# Changing a nanobody against an Smr domain-containing protein

Our target was an Smr domain-containing protein from the Terrabacteria group, possibly a single domain of a longer chain.

Target sequence: MHNLNLMGSNHLPSIDLHGMDRDTARILSKEFLEDQYSLGKRAVVIIHGKGKRVLKQEIHEMLKREKIVQDFFIDFFNDGATIVELIEKTKN

Starting nanobody: QVQLVESGGGLVQVGGSLRLSCVVSGSISGPSPMGWYRQAPGKRREMVADIYRTGVKAYAGSVKGRFTISRDNAKKTSYLQMNNVKPEDTGVYYCRLRDSGIYWGQGTQVTVSS

Modelled complex:
């Protein structure tokens, strides 16, 4: 995957969605991404947990459709989390 | 009219603790998302912590494990418990409410002294 994945994600802003239903996780993930993008952040973490692939699948499908998402991949150090890279915010 | 009033800011020693409060005045629709954001001189405002309608929480990586956001829905109040503070935590802390729009408080200064 990428240099960011190999360096880990402890320093990145994160949202913890484990245990949430699919619709809630999708909605909150999108709000979180938009908020962080508006603040100029280039990378964030979405924690979906390991036990229910349904949340991971739902979040990944949403990420594929989001215009502000440049790339995403499972955290090398924690497969219950996805690292999301955001496009650079254009100023003004 | 919805207004946000922060309190609890001030001077705190490195390694110490501080508790910020944000009270919402006016009418809001249930447990609306609330959060804490901070800005240091010369830097962009950043998310410190958010708590969503469902109780889901988000944190900046730099505060995870040290800060805890909580909410008392009956009092329409959000709290930020800041433990083991570091010089990098110095800045103006703003309360944010998302309820039919985005509302900000005036901010409260937190200064971490070495």
């Amino acid at each position: 995957m990428h240099n960011l994945n190999l360096m880990g994600s402890n320093h990145l802003p994160s949202i913890d969605l484990h245990g949430m239903d699919r619709d809630t996780a999708r909605i909150l993930s999108k709000e979180f991404l938009e908020d962080q993008y508006s603040l100029g952040k280039r990378a964030v973490v979405i924690i979906h947990g390991k036990g229910k692939r349904v949340l991971k699948q739902e979040i990944h499908e949403m990420l594929k459709r989001e215009k502000i998402v440049q790339d995403f991949f499972i955290d090398f150090f924690n497969d219950g989390a996805t690292i999301v890279e955001l496009i650079e915010k254009t100023k003004n | 009219q919805v207004q946000l009033v922060e309190s609890g800011g001030g001077l705190v020693q490195v390694g110490g603790s501080l508790r910020l409060s944000c009270v919402v005045s006016g009418s809001i629709s249930g447990p609306s998302p609330m959060g804490w954001y901070r800005q240091a001189p010369g830097k962009r405002r950043e998310m410190v912590a958010d708590i969503y309608r469902t109780g889901v929480k988000a944190y900046a990586g730099s505060v995870k494990g040290r800060f805890t956001i909580s909410r008392d829905n009956a009092k329409k109040t959000s709290y930020l418990q800041m433990n083991n503070v570091k010089p990098e935590d110095t800045g103006v802390y703003y309360c944010r409410l998302r309820d039919s729009g985005i509302y900000w408080g005036q901010g409260t200064q937190v200064t971490v002294s070495s």

The site combined a strand, including target S14, I15 and D16, with a helical face carrying L28, E31, F32, D35 and L39. Numbering runs sequentially along each chain rather than following an antibody scheme. All structures and outcomes were computed, not measured, with each change judged by how a predicted interface responded.

The nanobody's CDR2 lay along the strand and against the hydrophobic side chains nearby, while CDR3 reached target D35. Each trial started from the best design so far, which we'll call the baseline, and every change was made in the binder.

## Trial 1: T54→S

T54→S gave a much poorer predicted binder. In CDR2, threonine had brushed target M20, T24 and L28; serine, a methyl group smaller, grazed only M20 and L28. That methyl may have helped fill the interface's edge, though such light contacts hardly explain so large a drop.

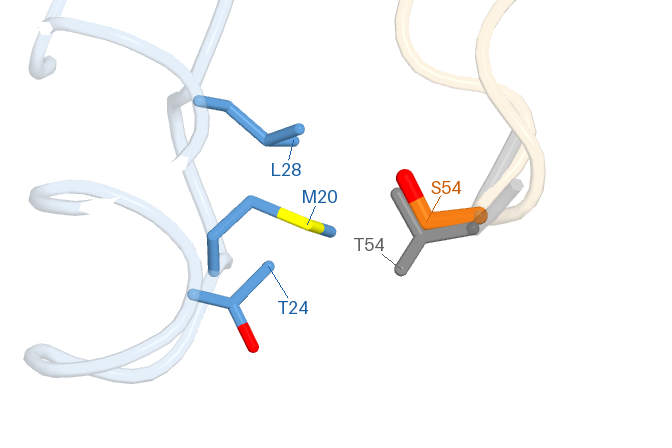
T54→S beside target M20, T24 and L28, with the old side chain gray, the new one orange and the target's residues blue. Here and below, any dashes link polar atoms that lie close in one sampled model; the text follows the consensus of the predictions, so the two can differ.

## Trial 2: Y52→I and R96→V

Together, Y52→I and R96→V made a far poorer predicted binder, with no reliable placement on the target. Binder Y52 had rested on target I15 and L28, and R96 in CDR3 had formed a salt bridge with target D35. An aromatic ring and a positive charge disappeared at once, and either loss could have been responsible.

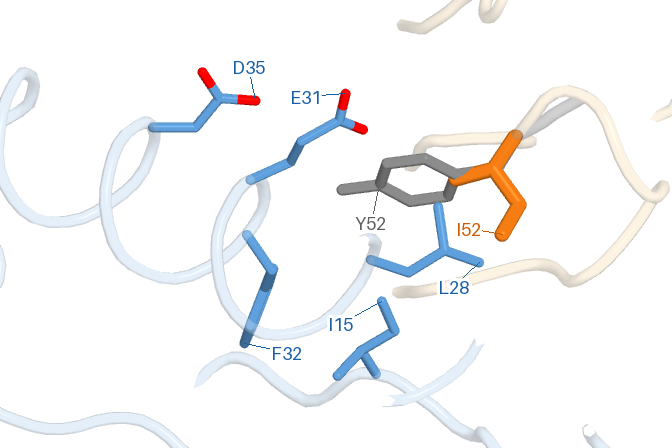
Y52→I laid onto the earlier pose, with target I15, L28, E31, F32 and D35.

## Trial 3: K57→F and Y59→V

The pair K57→F and Y59→V also produced a much poorer predicted binder, whose position was uncertain. These CDR2 residues had made backbone hydrogen bonds with target D16 and S14, respectively. Such bonds don't require a particular side chain, so perhaps one or both changes disturbed the shape that presented the backbone.

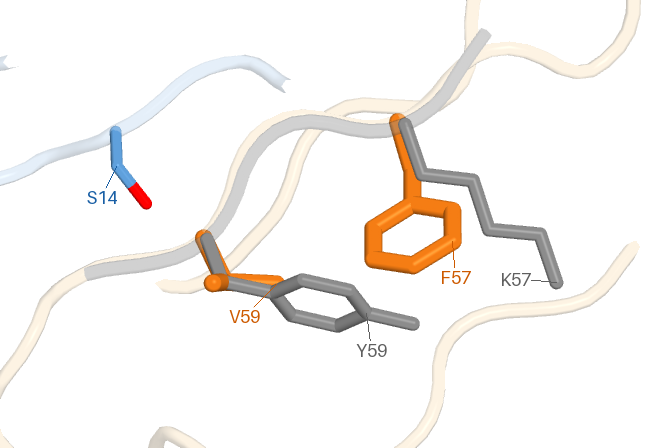
K57→F and Y59→V, shown with target S14.

## Trial 4: M34→V and G55→N

With M34→V in CDR1 and G55→N in CDR2, we had a better predicted binder. Neither position made steady contact with the target, before or after. Elsewhere, however, binder Y52 gained packing against target F32 and a hydrogen bond to D35, and binder R53 settled against target L28. This suggested an indirect adjustment of CDR2, though we couldn't credit either change alone. Both entered the baseline.

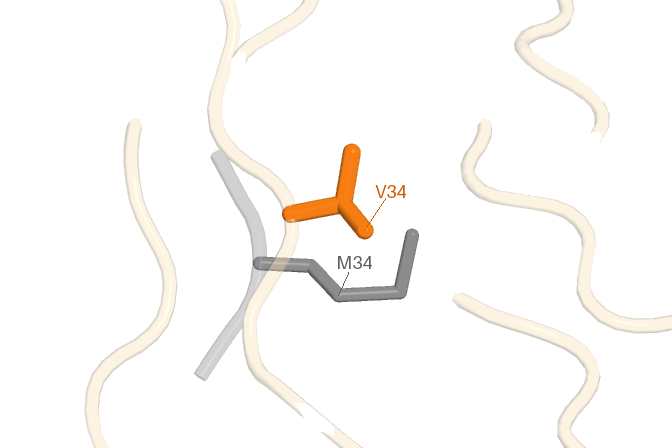
M34→V, with no target residue close enough to be drawn.

## Trial 5: Y52→N

Y52→N left a far poorer predicted binder that could not be placed with confidence. By now the tyrosine lay against target I15, L28, E31 and F32 while hydrogen bonding to D35. Asparagine can form hydrogen bonds too, but it probably lacked the reach and the broad nonpolar face for this spot.

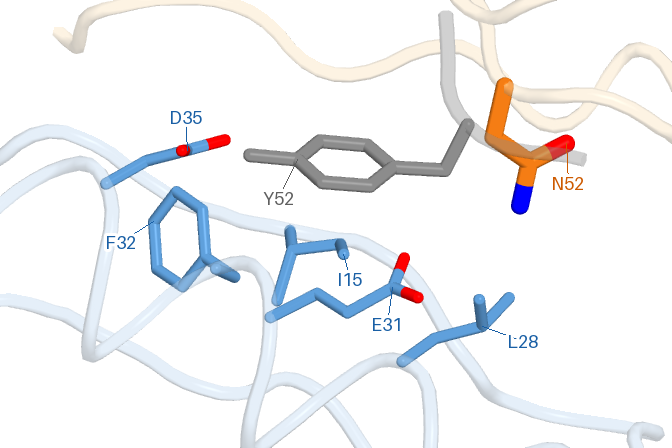
Y52→N superimposed on the earlier pose, with target I15, L28, E31, F32 and D35.

## Trial 6: R98→K

A better predicted binder came from R98→K in CDR3. Arginine and lysine both formed a salt bridge with target D35, so the contacts didn't explain the gain. Lysine's compact charged tip may simply have fitted better beside the acidic helix. We carried K98 forward.

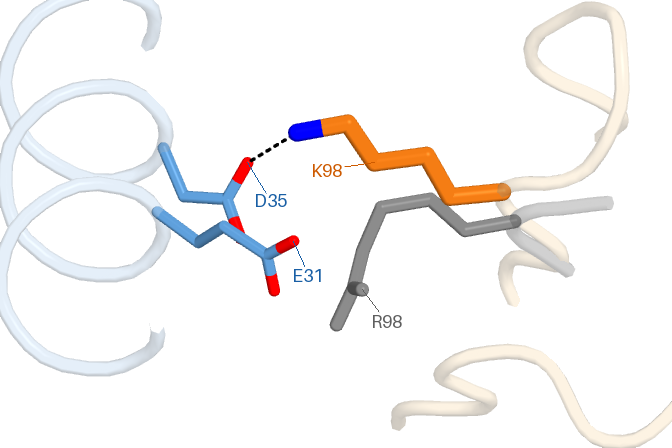
R98→K near target E31 and D35.

## Trial 7: V56→R and A58→F

Combining V56→R with A58→F yielded a much poorer predicted binder without a dependable pose. Binder V56 had nestled among target I15, L17, M20 and L28, and binder A58 against target I15 and F32. A long charged chain in that greasy patch, or a ring in alanine's small space, could each have disrupted the fit.

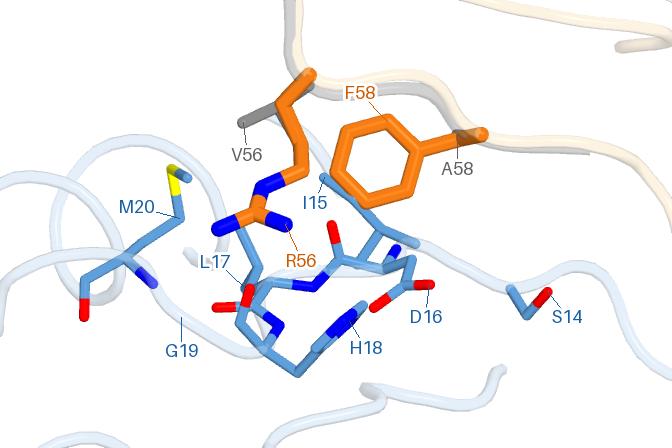
V56→R and A58→F laid onto the earlier pose, beside the target stretch from S14 to M20.

## Trial 8: A58→H

On its own, A58→H was enough to make a far poorer predicted binder, and no convincing arrangement emerged. Alanine's methyl had met target I15 and F32, right between two binder residues that bonded to the target's backbone. A larger, polar ring plausibly forced those closely paired chains apart.

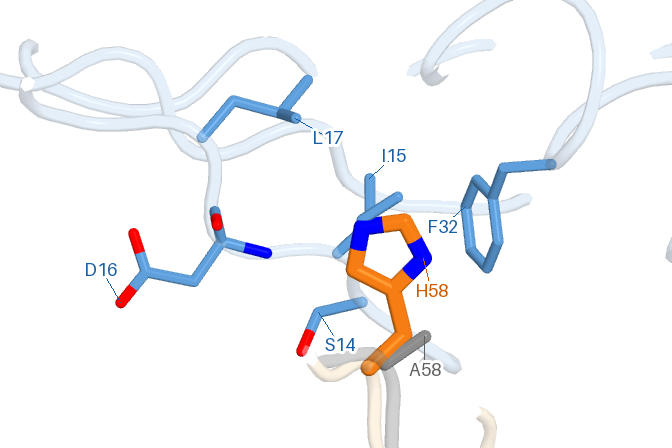
A58→H overlaid on the earlier pose, with target S14, I15, D16, L17 and F32.

## Trial 9: T54→Y and A58→N

The design with T54→Y and A58→N was a much poorer predicted binder, again with uncertain docking. Tyrosine added bulk where threonine had only skimmed target M20, T24 and L28. Asparagine brought a polar amide to where alanine had met target I15 and F32. Crowding at position 58 would agree with the histidine result, but these changes weren't separated.

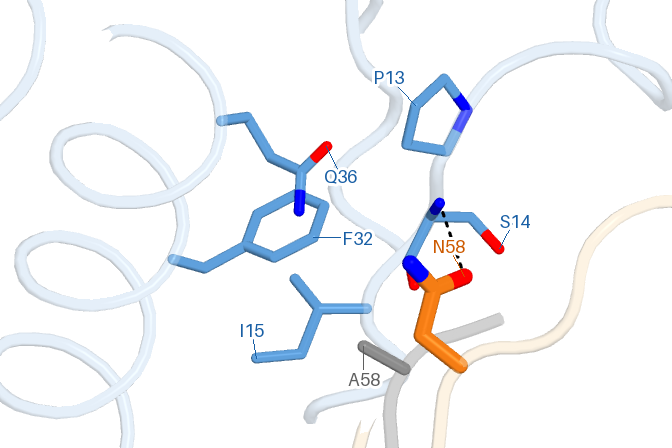
A58→N with target P13, S14, I15, F32 and Q36.

## Trial 10: Y52→N

Y52→N, tried again on the baseline that now contained K98, was once more a far poorer predicted binder with no settled pose. The lysine evidently didn't make up for removing the ring that had spanned target I15, L28, E31 and F32 and bonded to D35.

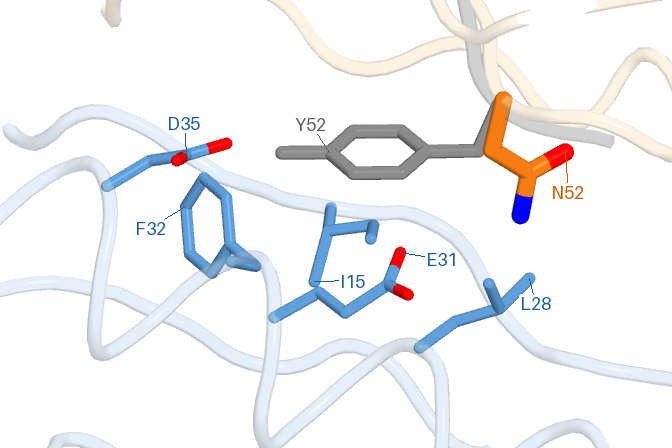
Y52→N placed on the earlier pose, among target I15, L28, E31, F32 and D35.

## Trial 11: Y52→F

Y52→F resulted in a much poorer predicted binder that lacked a trustworthy placement. Phenylalanine kept the ring and removed only the hydroxyl, the likely partner in the hydrogen bond to target D35. So hydrophobic packing alone appeared insufficient. Still, the starting design had docked without that bond, which may therefore be only part of the explanation.

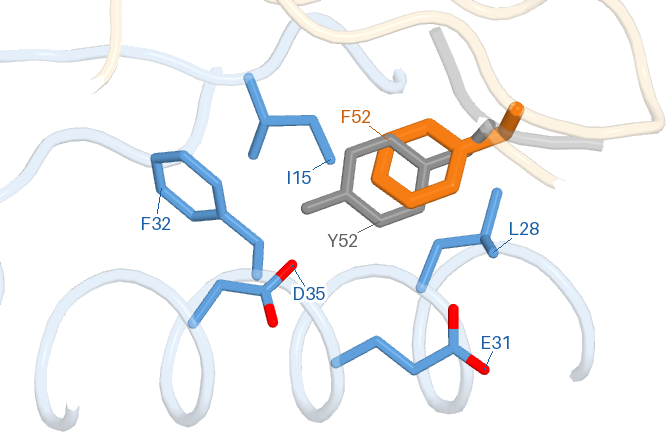
Y52→F laid onto the earlier pose, with target I15, L28, E31, F32 and D35.

## Trial 12: R53→Q and R96→K

R53→Q with R96→K gave a far poorer predicted binder. Binder position 53 lost its faint contact with target I27 and L28, and lysine at 96 failed to keep the salt bridge to target D35. Binder M47 and Y52 both came off target F32, and Y52 lost its bond to D35, although binder K64 gained a hydrogen bond to target S14. Arginine's longer reach at 96 may have helped anchor the helix, but the change at 53 could also have contributed.

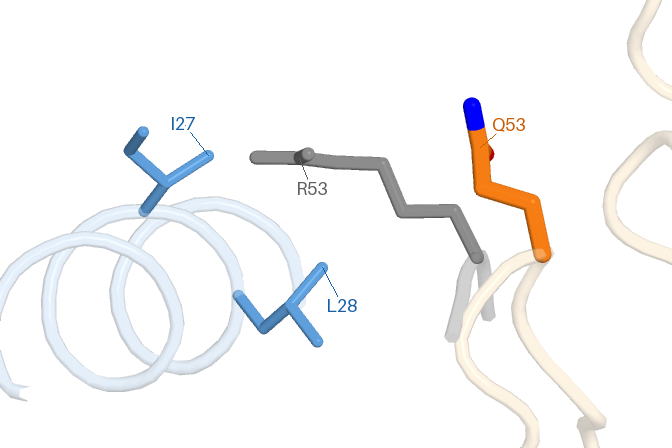
R53→Q near target I27 and L28.

## Trial 13: V56→K and R96→S

We got a much poorer predicted binder from V56→K and R96→S, and its orientation was unresolved. Lysine put a charge where valine had fitted among target I15, L17, M20 and L28. Serine, short and neutral, couldn't replace the salt bridge to target D35. Either could account for the decline.

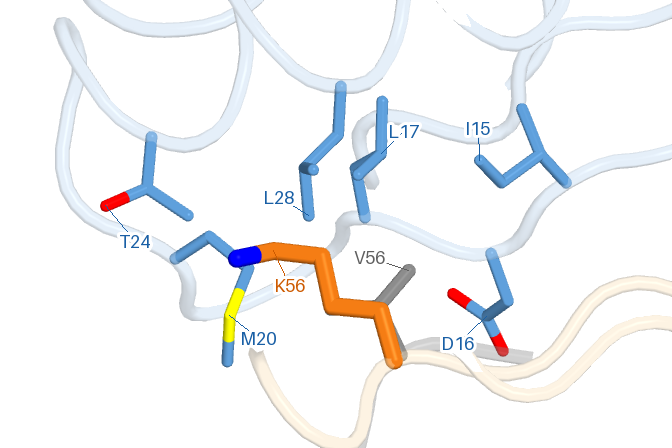
V56→K superimposed on the earlier pose, with target I15, D16, L17, M20, T24 and L28.

## Trial 14: V56→A and K98→H

The variant carrying V56→A and K98→H was a far poorer predicted binder and found no clear seat on the target. Alanine offered less surface than valine to the hydrophobic patch around target L17 and M20. Histidine, shorter than lysine and mostly uncharged at neutral pH, was an unlikely salt bridge partner for target D35. Their separate costs remained unknown.

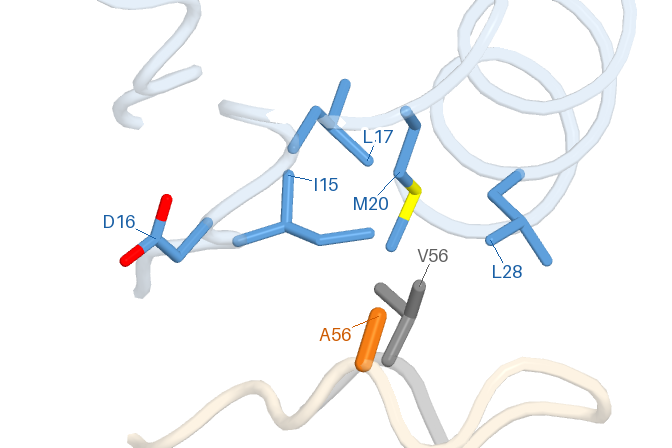
V56→A beside target I15, D16, L17, M20 and L28.

## Trial 15: Y52→W and Y59→H

Y52→W alongside Y59→H made a much poorer predicted binder, with no credible pose. Tryptophan is bulkier than the tyrosine that had fitted against target I15, L28, E31 and F32, and has no hydroxyl to offer D35. Histidine might also have unsettled the backbone bond from binder position 59 to target S14, so we couldn't blame tryptophan alone.

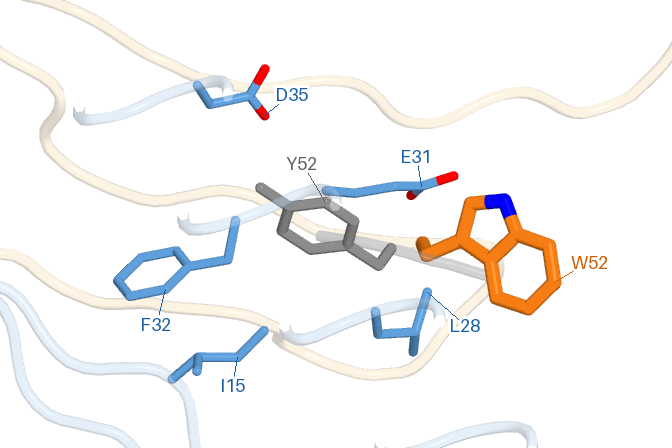
Y52→W overlaid on the earlier pose, with target I15, L28, E31, F32 and D35.

## Trial 16: P31→N

P31→N in CDR1 produced a better predicted binder. Neither proline nor asparagine touched the target consistently, so direct contacts offered no explanation. Removing proline's backbone constraint may have let the neighbouring loops sit more comfortably. N31 joined the baseline.

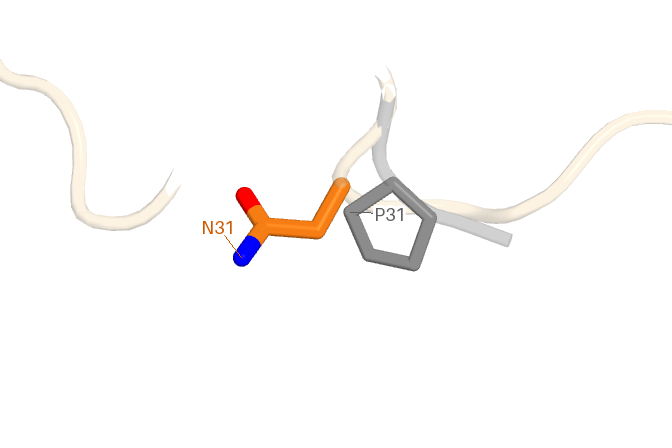
P31→N, with no target residue near enough to appear.

## Trial 17: Y52→P

With Y52→P, the design became a far poorer predicted binder whose placement was doubtful. Proline could supply neither tyrosine's broad contact with target I15, L28, E31 and F32 nor its bond to D35, and it may have distorted CDR2 as well.

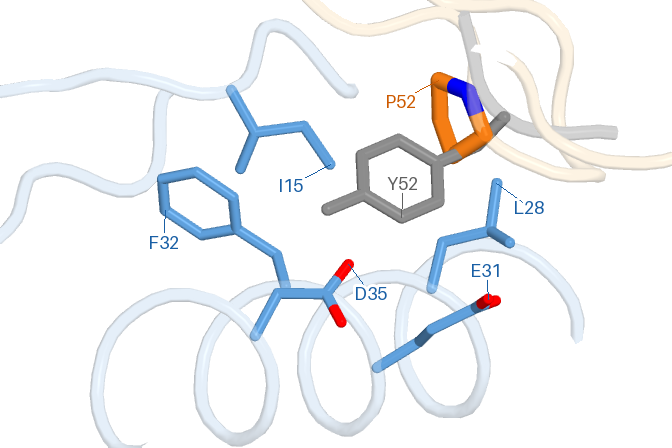
Y52→P laid onto the earlier pose, with target I15, L28, E31, F32 and D35.

## Trial 18: R53→T

R53→T gave a comparable predicted binder, and the baseline kept its arginine. Both side chains only grazed target L28, suggesting that this position needed neither length nor charge. That also made R96→K the likelier cause of the drop in trial 12, although glutamine at 53 was never tested alone.

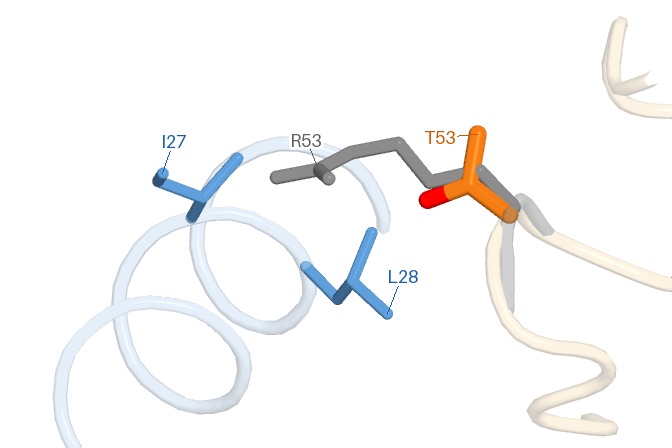
R53→T next to target I27 and L28.

## Trial 19: K98→R

The reversal K98→R was a much poorer predicted binder. In this baseline, lysine lay against target E31 and formed salt bridges with both E31 and D35. Arginine kept only the D35 bridge, while binder R53 picked up one with E31, apparently without compensating. As in trial 6, lysine was favored, here perhaps because it could engage both acids.

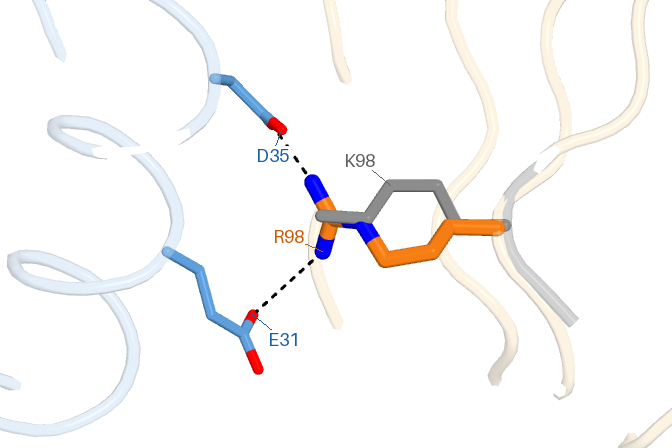
K98→R with target E31 and D35.

## What the predictions favor

The best design came from trial 16 and carried P31→N, M34→V, G55→N and R98→K. It was a far better predicted binder than the start, with a confidently modelled interface.

Final nanobody: QVQLVESGGGLVQVGGSLRLSCVVSGSISGNSPVGWYRQAPGKRREMVADIYRTNVKAYAGSVKGRFTISRDNAKKTSYLQMNNVKPEDTGVYYCRLKDSGIYWGQGTQVTVSS

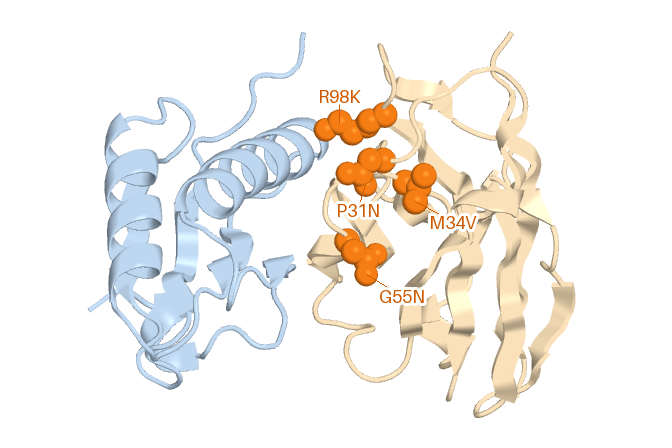
The whole final complex, with the target pale blue, the binder pale orange and the side chains that differ from the start as orange spheres.

So what did this target want? The predictions favored tyrosine at binder position 52, with a ring for the surface around target L28 and F32 and a hydroxyl for D35. They favored small nonpolar residues nearby: A58 against target I15 and F32, and V56 in the patch formed by target I15, L17, M20 and L28, though V56 was only changed in pairs. At the edge, binder T54 was preferred over serine.

Around that core, the backbone of binder K57, Y59 and G61 bonded to target D16, S14 and L12. Framework Y37 covered target L39, and framework M47 met target P13, F32 and Q36. The acidic helix favored positive partners, with lysine at binder 98 for target E31 and D35 and, less certainly, arginine at 96 for D35. Binder D50 remained close to the like-charged target D35, and no trial tested it.

The predictions argued against replacing Y52, enlarging A58 or returning arginine to 98, and more tentatively against charging position 56 or removing the CDR3 charges. They favored keeping that core intact while refining the residues around it, since three of the four retained changes made no steady contact with the target at all.